The binder covered a largely helical surface on a Sel1 repeat family protein from an unclassified Idiomarina. One part was a hydrophobic stripe along the target's first helix, and the other mixed aromatic side chains with lysine and arginine. No binding was measured: every structure and outcome described here came from computational prediction.

Target sequence: MSRNDINQWQTDLLARVDSLIATLQQQPALTVESVDDKRPDQRPSVAKRAKYHYVKAAECYQDTPFRAAKHFRRAAMLGHSKSMRFLGQMYQTGEHLPQSDFHAFAWILLASKAGDSQASDMLDALKQRLTTVLIIAAARLAAERFEQMCDID

Starting binder sequence: MSVEEAKKLLKELFEELIVMYLITGDDKNLDKIFKIFDYVMADDDMDEEFYKELQELYDKYIVNN

The starting binder had three helices in 65 residues. Its first helix lay along target W9, L13, V17, L20 and L24. The second ran from target R140 past F102 and H103 to K70, R73 and R74, and the third reached target F66, Y91 and P98. Each design was built on and compared with the best sequence so far, called the template. All substitutions were in the binder.

The first design changed F to H at position 34, where the second helix packed against target F102 and A137. The substitution was predicted to be advantageous and entered the template. Histidine kept the contact with F102 but not A137, while binder Y39 and D43 gained contact with target T31. A smaller, more polar ring may have suited the site, although the contacts did not clearly explain the gain.

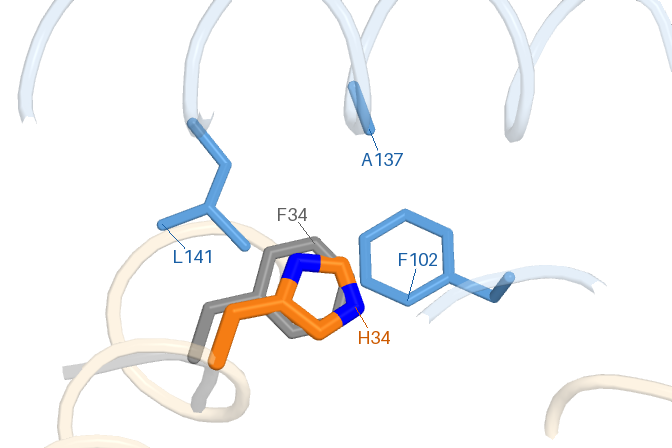
F to H at position 34, with the old side chain in gray, the new one in orange and target F102, A137 and L141 in blue. In every panel, a dashed line is a polar contact in that particular model; the description keeps to bonds found in a majority of the models.

The next design combined E to Q at position 16 with Q to M at position 55. The glutamate had contacted target W9 and L13 and formed a salt bridge with R16, while the glutamine, in the third helix, lay on target P98. The pair was predicted to boost binding, and both were carried forward. Binder Q16 left W9 and exchanged the salt bridge for a hydrogen bond, and M55 covered target P98 and S100. Methionine plausibly suited the nonpolar proline ring, but neither substitution could be credited alone.

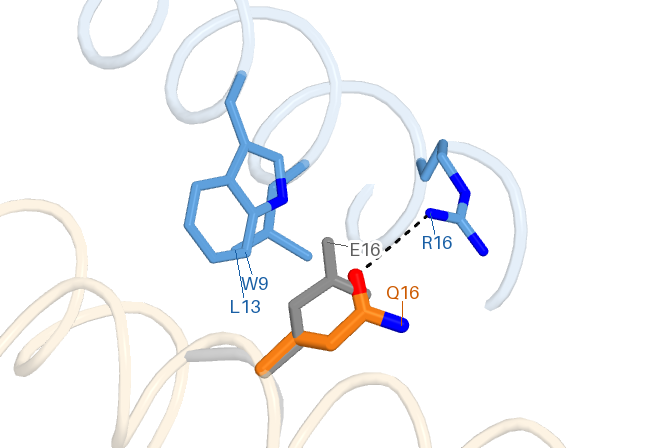
E to Q at position 16, beside target W9, L13 and R16.

In the loop after the second helix, M to W at position 46 replaced a residue whose backbone hydrogen-bonded to target K70. This design was predicted to bind much more weakly. Tryptophan kept that bond and reached target L24, but binder Q16 lost its hydrogen bond to target R16. Accommodating the large ring may have shifted the binder.

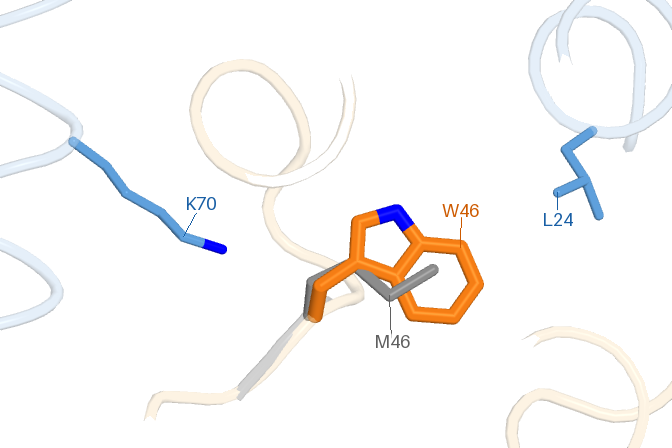
M to W at position 46, with target L24 and K70.

F to M at position 37 altered a second-helix residue resting on target H103. It was predicted to be tolerated, with no real gain, so the template stayed unchanged. Methionine made the same contact, suggesting that an aromatic ring was not essential there.

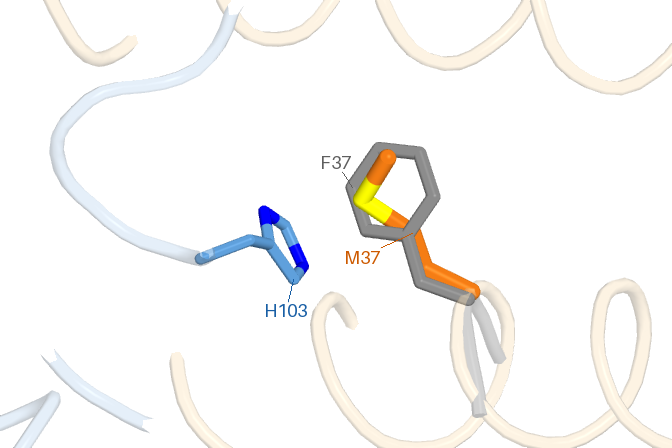
F to M at position 37, next to target H103.

L to Q at position 9 was paired with M to F at position 55. The leucine had touched target L20, and the methionine target P98 and S100. Together they were predicted to diminish binding. Glutamine still met L20, while phenylalanine contacted target F66, H96, L97 and P98, and binder D27 and D31 lost their salt bridges to target R140. Either a polar group on the hydrophobic stripe or a shift caused by the ring could have been responsible.

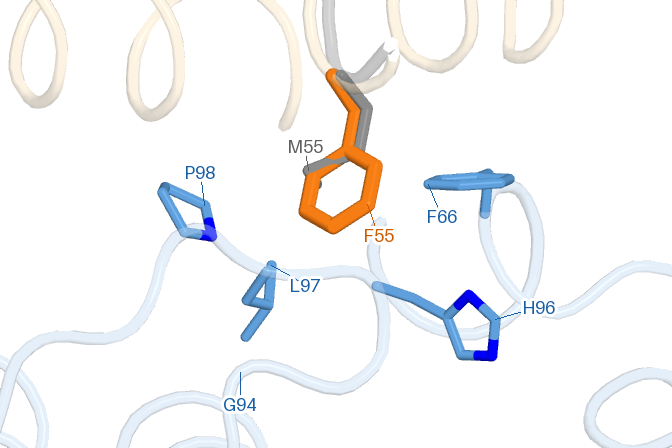
M to F at position 55, with the old binder laid onto the new pose, near target F66, H96, L97 and P98.

Another design joined M to F at position 1 with M to D at position 46. Binder M1 had packed on target L20 and L24 and made a backbone hydrogen bond to Q27, while M46 bonded to target K70. The combination was predicted to be highly damaging. Both backbone bonds disappeared, as did the R140 salt bridges. Phenylalanine reached target T23 and aspartate paired with target K70 and R74, but these additions apparently could not compensate.

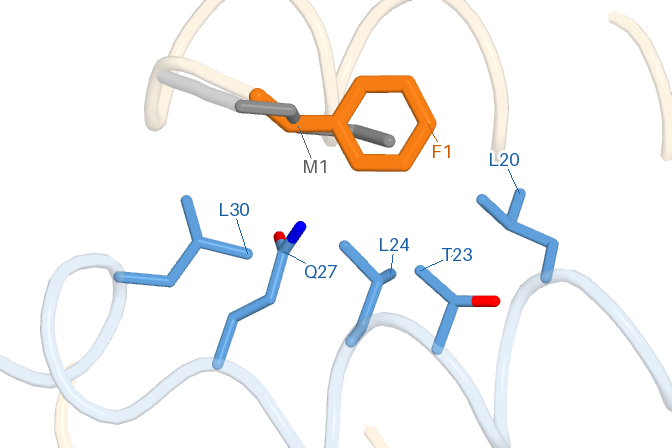
M to F at position 1, with the old binder laid onto the new pose, beside target L20, T23, L24 and Q27.

Within the second helix, N to Y at position 29 accompanied D to W at position 38. The asparagine had hydrogen-bonded to target Q10, and the aspartate had formed salt bridges with target R73 and R145. Binding was predicted to be greatly diminished. Tyrosine packed on target Q10, L13 and L14, and tryptophan on target R73 and W107, but those polar interactions were lost, along with the bond from binder D26 to Q10. Extra packing seemed a poor substitute for matched polar partners.

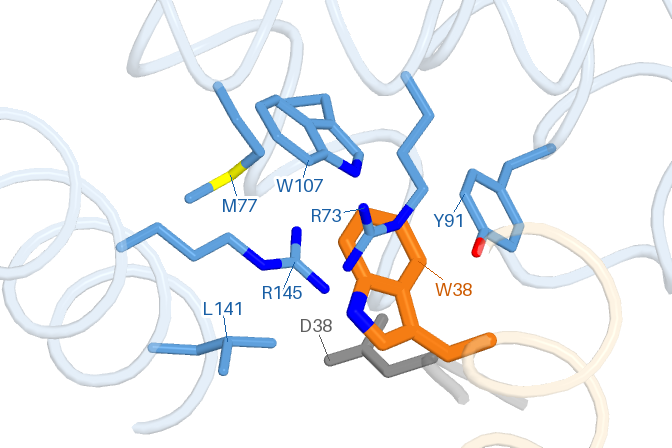
D to W at position 38, among target R73, W107, L141 and R145.

M to Q at position 41 and A to K at position 42 changed adjacent residues. The methionine had nestled among target F66, A69, K70 and L97, whereas the alanine only grazed target R73 and R74. The result was predicted to be very harmful. Glutamine retained only K70, and lysine placed a positive charge near R73. Lost hydrophobic packing and charge repulsion were both plausible causes.

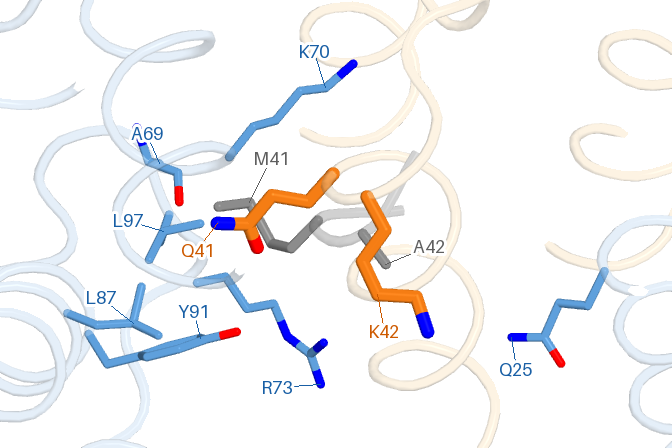
M to Q at position 41 and A to K at position 42, with target A69, K70, R73 and L97.

The following design made D to H at position 38 and Y to T at position 51. The aspartate had paired with target R73 and R145, and the tyrosine had packed on target F66, Y91 and P98, hydrogen-bonding to Y91. Much weaker binding was predicted. Histidine hydrogen-bonded to both arginines but offered no negative charge, and threonine, probably too short for the tyrosine's site, only brushed target K70. The R140 salt bridges were also lost.

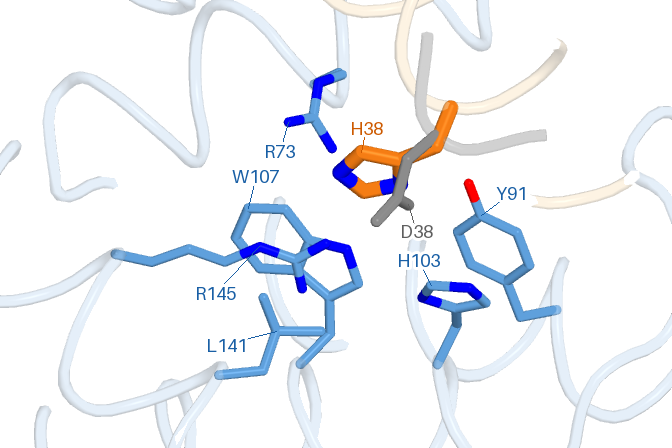
D to H at position 38, with target R73, H103 and R145.

Q to E at position 16 restored the starting residue, alongside D to E at position 27. The glutamine had contacted target L13 and R16, and the aspartate had paired with target R140. This pair was predicted to be harmful. Binder E16 regained target W9 and the R16 salt bridge, and E27 still paired with R140, so the contacts did not explain the decline. It was consistent with a preference for glutamine at position 16, without isolating that effect.

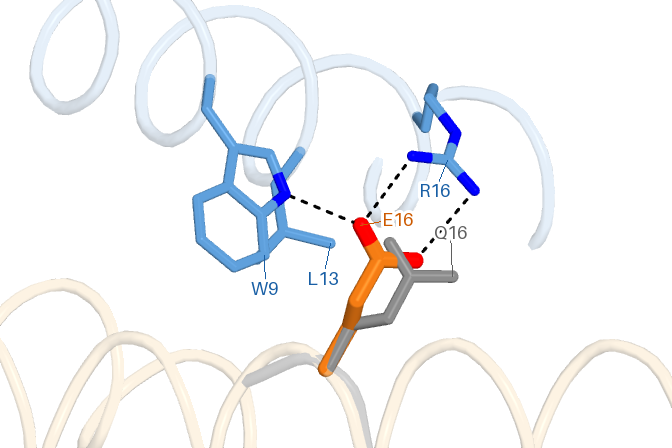
Q to E at position 16, beside target W9, L13 and R16.

M to Y at position 1 came with D to V at position 44. The methionine had contacted target L20, L24 and Q27, while the loop aspartate lightly touched target T31, V32, E33 and K70. The design was predicted to bind more weakly. Tyrosine kept the methionine's contacts and added target T23, and valine packed on T31. No obvious loss appeared, though valine may have been a poor fit for this polar loop.

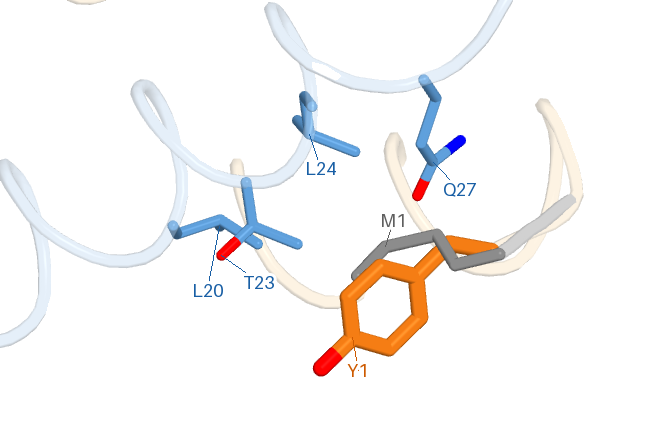
M to Y at position 1, against target L20, T23, L24 and Q27.

F to Y at position 37 and E to R at position 48 replaced residues lying on target H103 and F66, respectively. They were predicted to be damaging in combination. Both contacts persisted, leaving the cause unclear. The added hydroxyl might have been awkward to bury, or the charge reversal unfavorable near a basic surface.

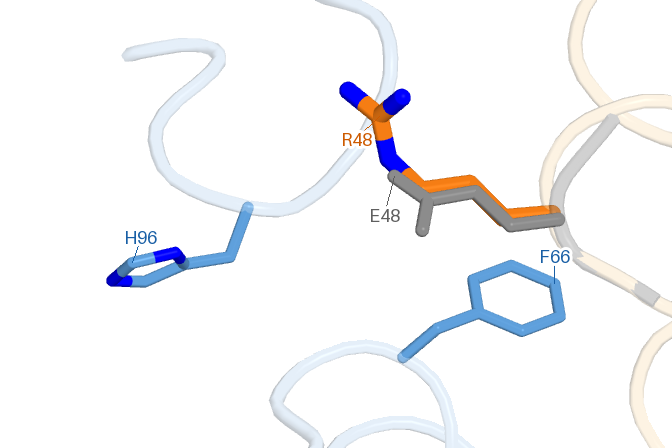
E to R at position 48, near target F66 and H96.

D to S at position 27 altered a residue that packed and formed a salt bridge with target R140. The substitution was predicted to be harmless but no better, and was not kept. Serine made only marginal contact with the arginine. This salt bridge therefore appeared dispensable, perhaps because binder D31 also paired with R140.

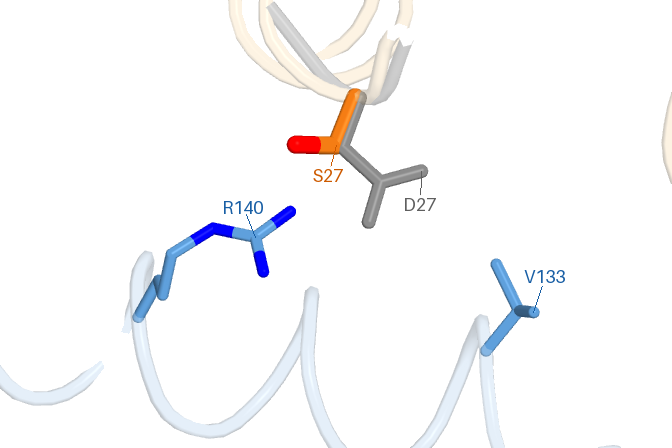
D to S at position 27, with target V133 and R140.

E to S at position 12 was combined with K to R at position 28. The glutamate had no consistent target contact, and the lysine lay against target L14. The pair was predicted to be helpful and became part of the template. Serine likewise made no steady contact, arginine stayed on L14, and binder T24 gained a hydrogen bond to target Q10. A subtle adjustment around Q10 may have contributed, but the two effects could not be separated.

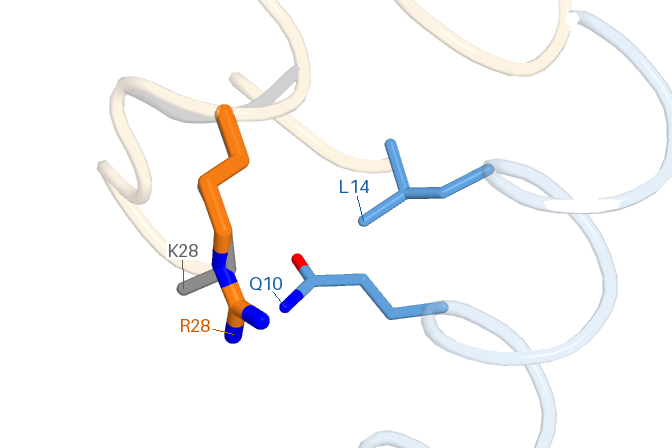
K to R at position 28, beside target Q10 and L14.

L to I at position 13 was tested with D to P at position 47. The leucine had packed on target R16, V17 and L20, and the loop aspartate had skimmed target F66. This design was predicted to bind far more weakly. Both new residues kept those contacts, but binder M1 left target L20 and V40 lost its backbone bond to target K70. Proline may have constrained the loop, or the branching of isoleucine may have disturbed the helix.

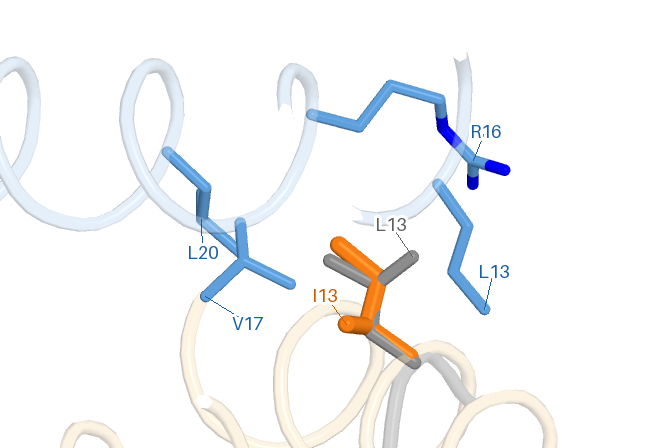
L to I at position 13, facing target L13, R16, V17 and L20.

D to E at position 44 lengthened a side chain that, in the current template, paired with target R74 and lay near the like charge of target E33. It was predicted to diminish binding. Glutamate touched target T31 and remained near E33, but lost the salt bridge. The shorter aspartate apparently fitted this site better.

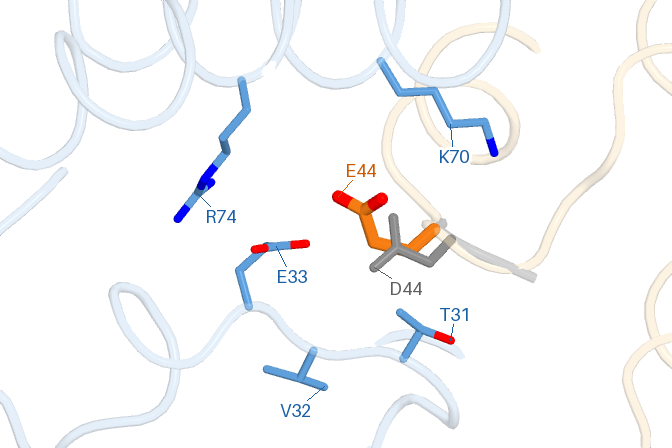
D to E at position 44, with target T31, E33 and R74.

A further design coupled M to S at position 20 with M to Y at position 41. The former methionine had covered target W9, Q10 and L13, and the latter target F66, A69, K70, R73 and L97. The pair was predicted to be severely damaging. Serine retained only W9, and binder T24 and N29 lost their hydrogen bonds to Q10. Tyrosine reached target L87 and bonded to the A69 backbone but left K70. Lost packing at one site or crowding at the other could have accounted for the result.

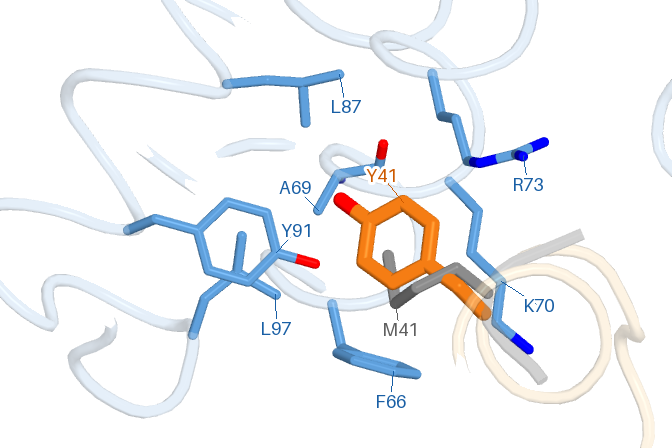
M to Y at position 41, among target F66, A69, K70, R73, L87 and L97.

D to I at position 47 changed a loop residue in only slight contact with target F66. On its own, it was predicted to be very harmful. Isoleucine made no steady target contact, yet the distant R140 salt bridges vanished and binder H34 moved from target F102 to P98 and H103. Aspartate often stabilizes the start of a helix, so it may have helped hold the binder's own shape.

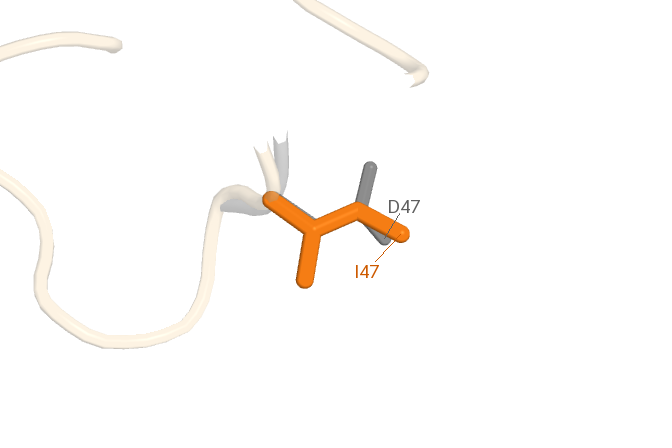
D to I at position 47, with the old binder laid onto the new pose and no target residue close enough to be drawn.

L to Y at position 10 was paired with V to D at position 40. The leucine had packed on target L20 and L24, and the valine's backbone had bonded to target K70. Far weaker binding was predicted. Tyrosine kept both contacts, whereas aspartate lost the bond and scarcely reached K70. A bulkier ring or a charge replacing a hydrophobic side chain may have disturbed the helical bundle.

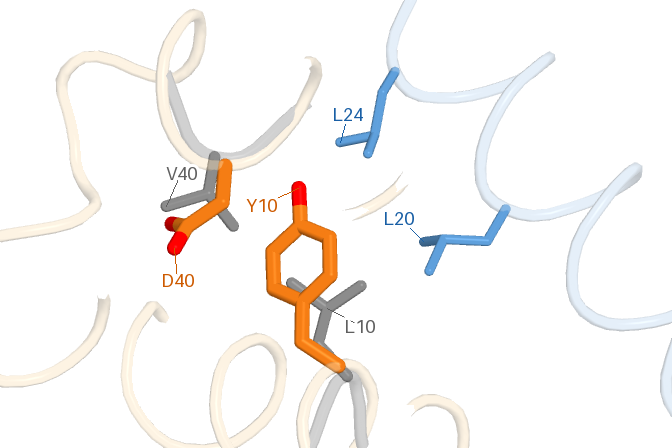
L to Y at position 10 and V to D at position 40, with target L20 and L24.

The best design overall carried five substitutions: E to S at position 12, E to Q at position 16, K to R at position 28, F to H at position 34 and Q to M at position 55. It was predicted to bind much more tightly than the starting binder, and its interface was modelled with confidence.

Final binder sequence: MSVEEAKKLLKSLFEQLIVMYLITGDDRNLDKIHKIFDYVMADDDMDEEFYKELMELYDKYIVNN

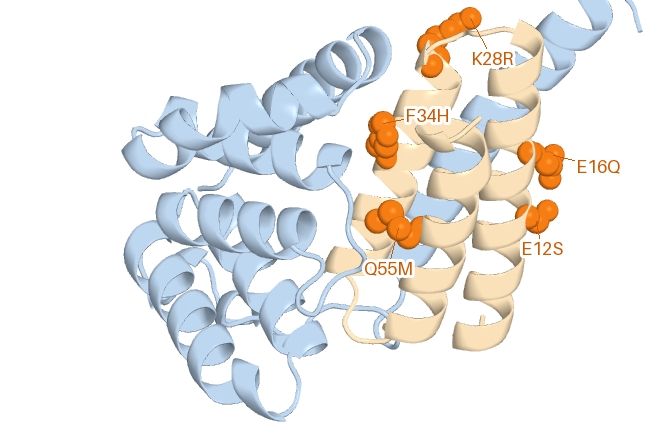
The whole final complex, with the target in pale blue, the binder in pale orange and side chains that differ from the start as orange spheres.

Taken together, the predictions favored aliphatic side chains at binder positions 1, 9, 10, 13, 17 and 20 along the target's hydrophobic stripe, with methionine at 41 and tyrosine at 51 around target F66, and methionine at 55 on target P98. Histidine was preferred to phenylalanine at 34, and either phenylalanine or methionine served at 37. The favored polar arrangement placed glutamine at 16, arginine at 28, hydrogen-bonding residues at 24, 26 and 29 around target Q10, and aspartates at 31, 38 and 44 opposite target R140, R73 and R145, and R74, respectively. Many of these preferences rested on paired substitutions or on contacts alone, and so remained tentative.

The predictions argued most directly against disturbing the loop after the second helix, where single substitutions at positions 44, 46 and 47 were each unfavorable. Less directly, they disfavored positive charge near target R73 and bulky aromatic replacements, which often added contacts in designs that were nonetheless expected to bind more weakly.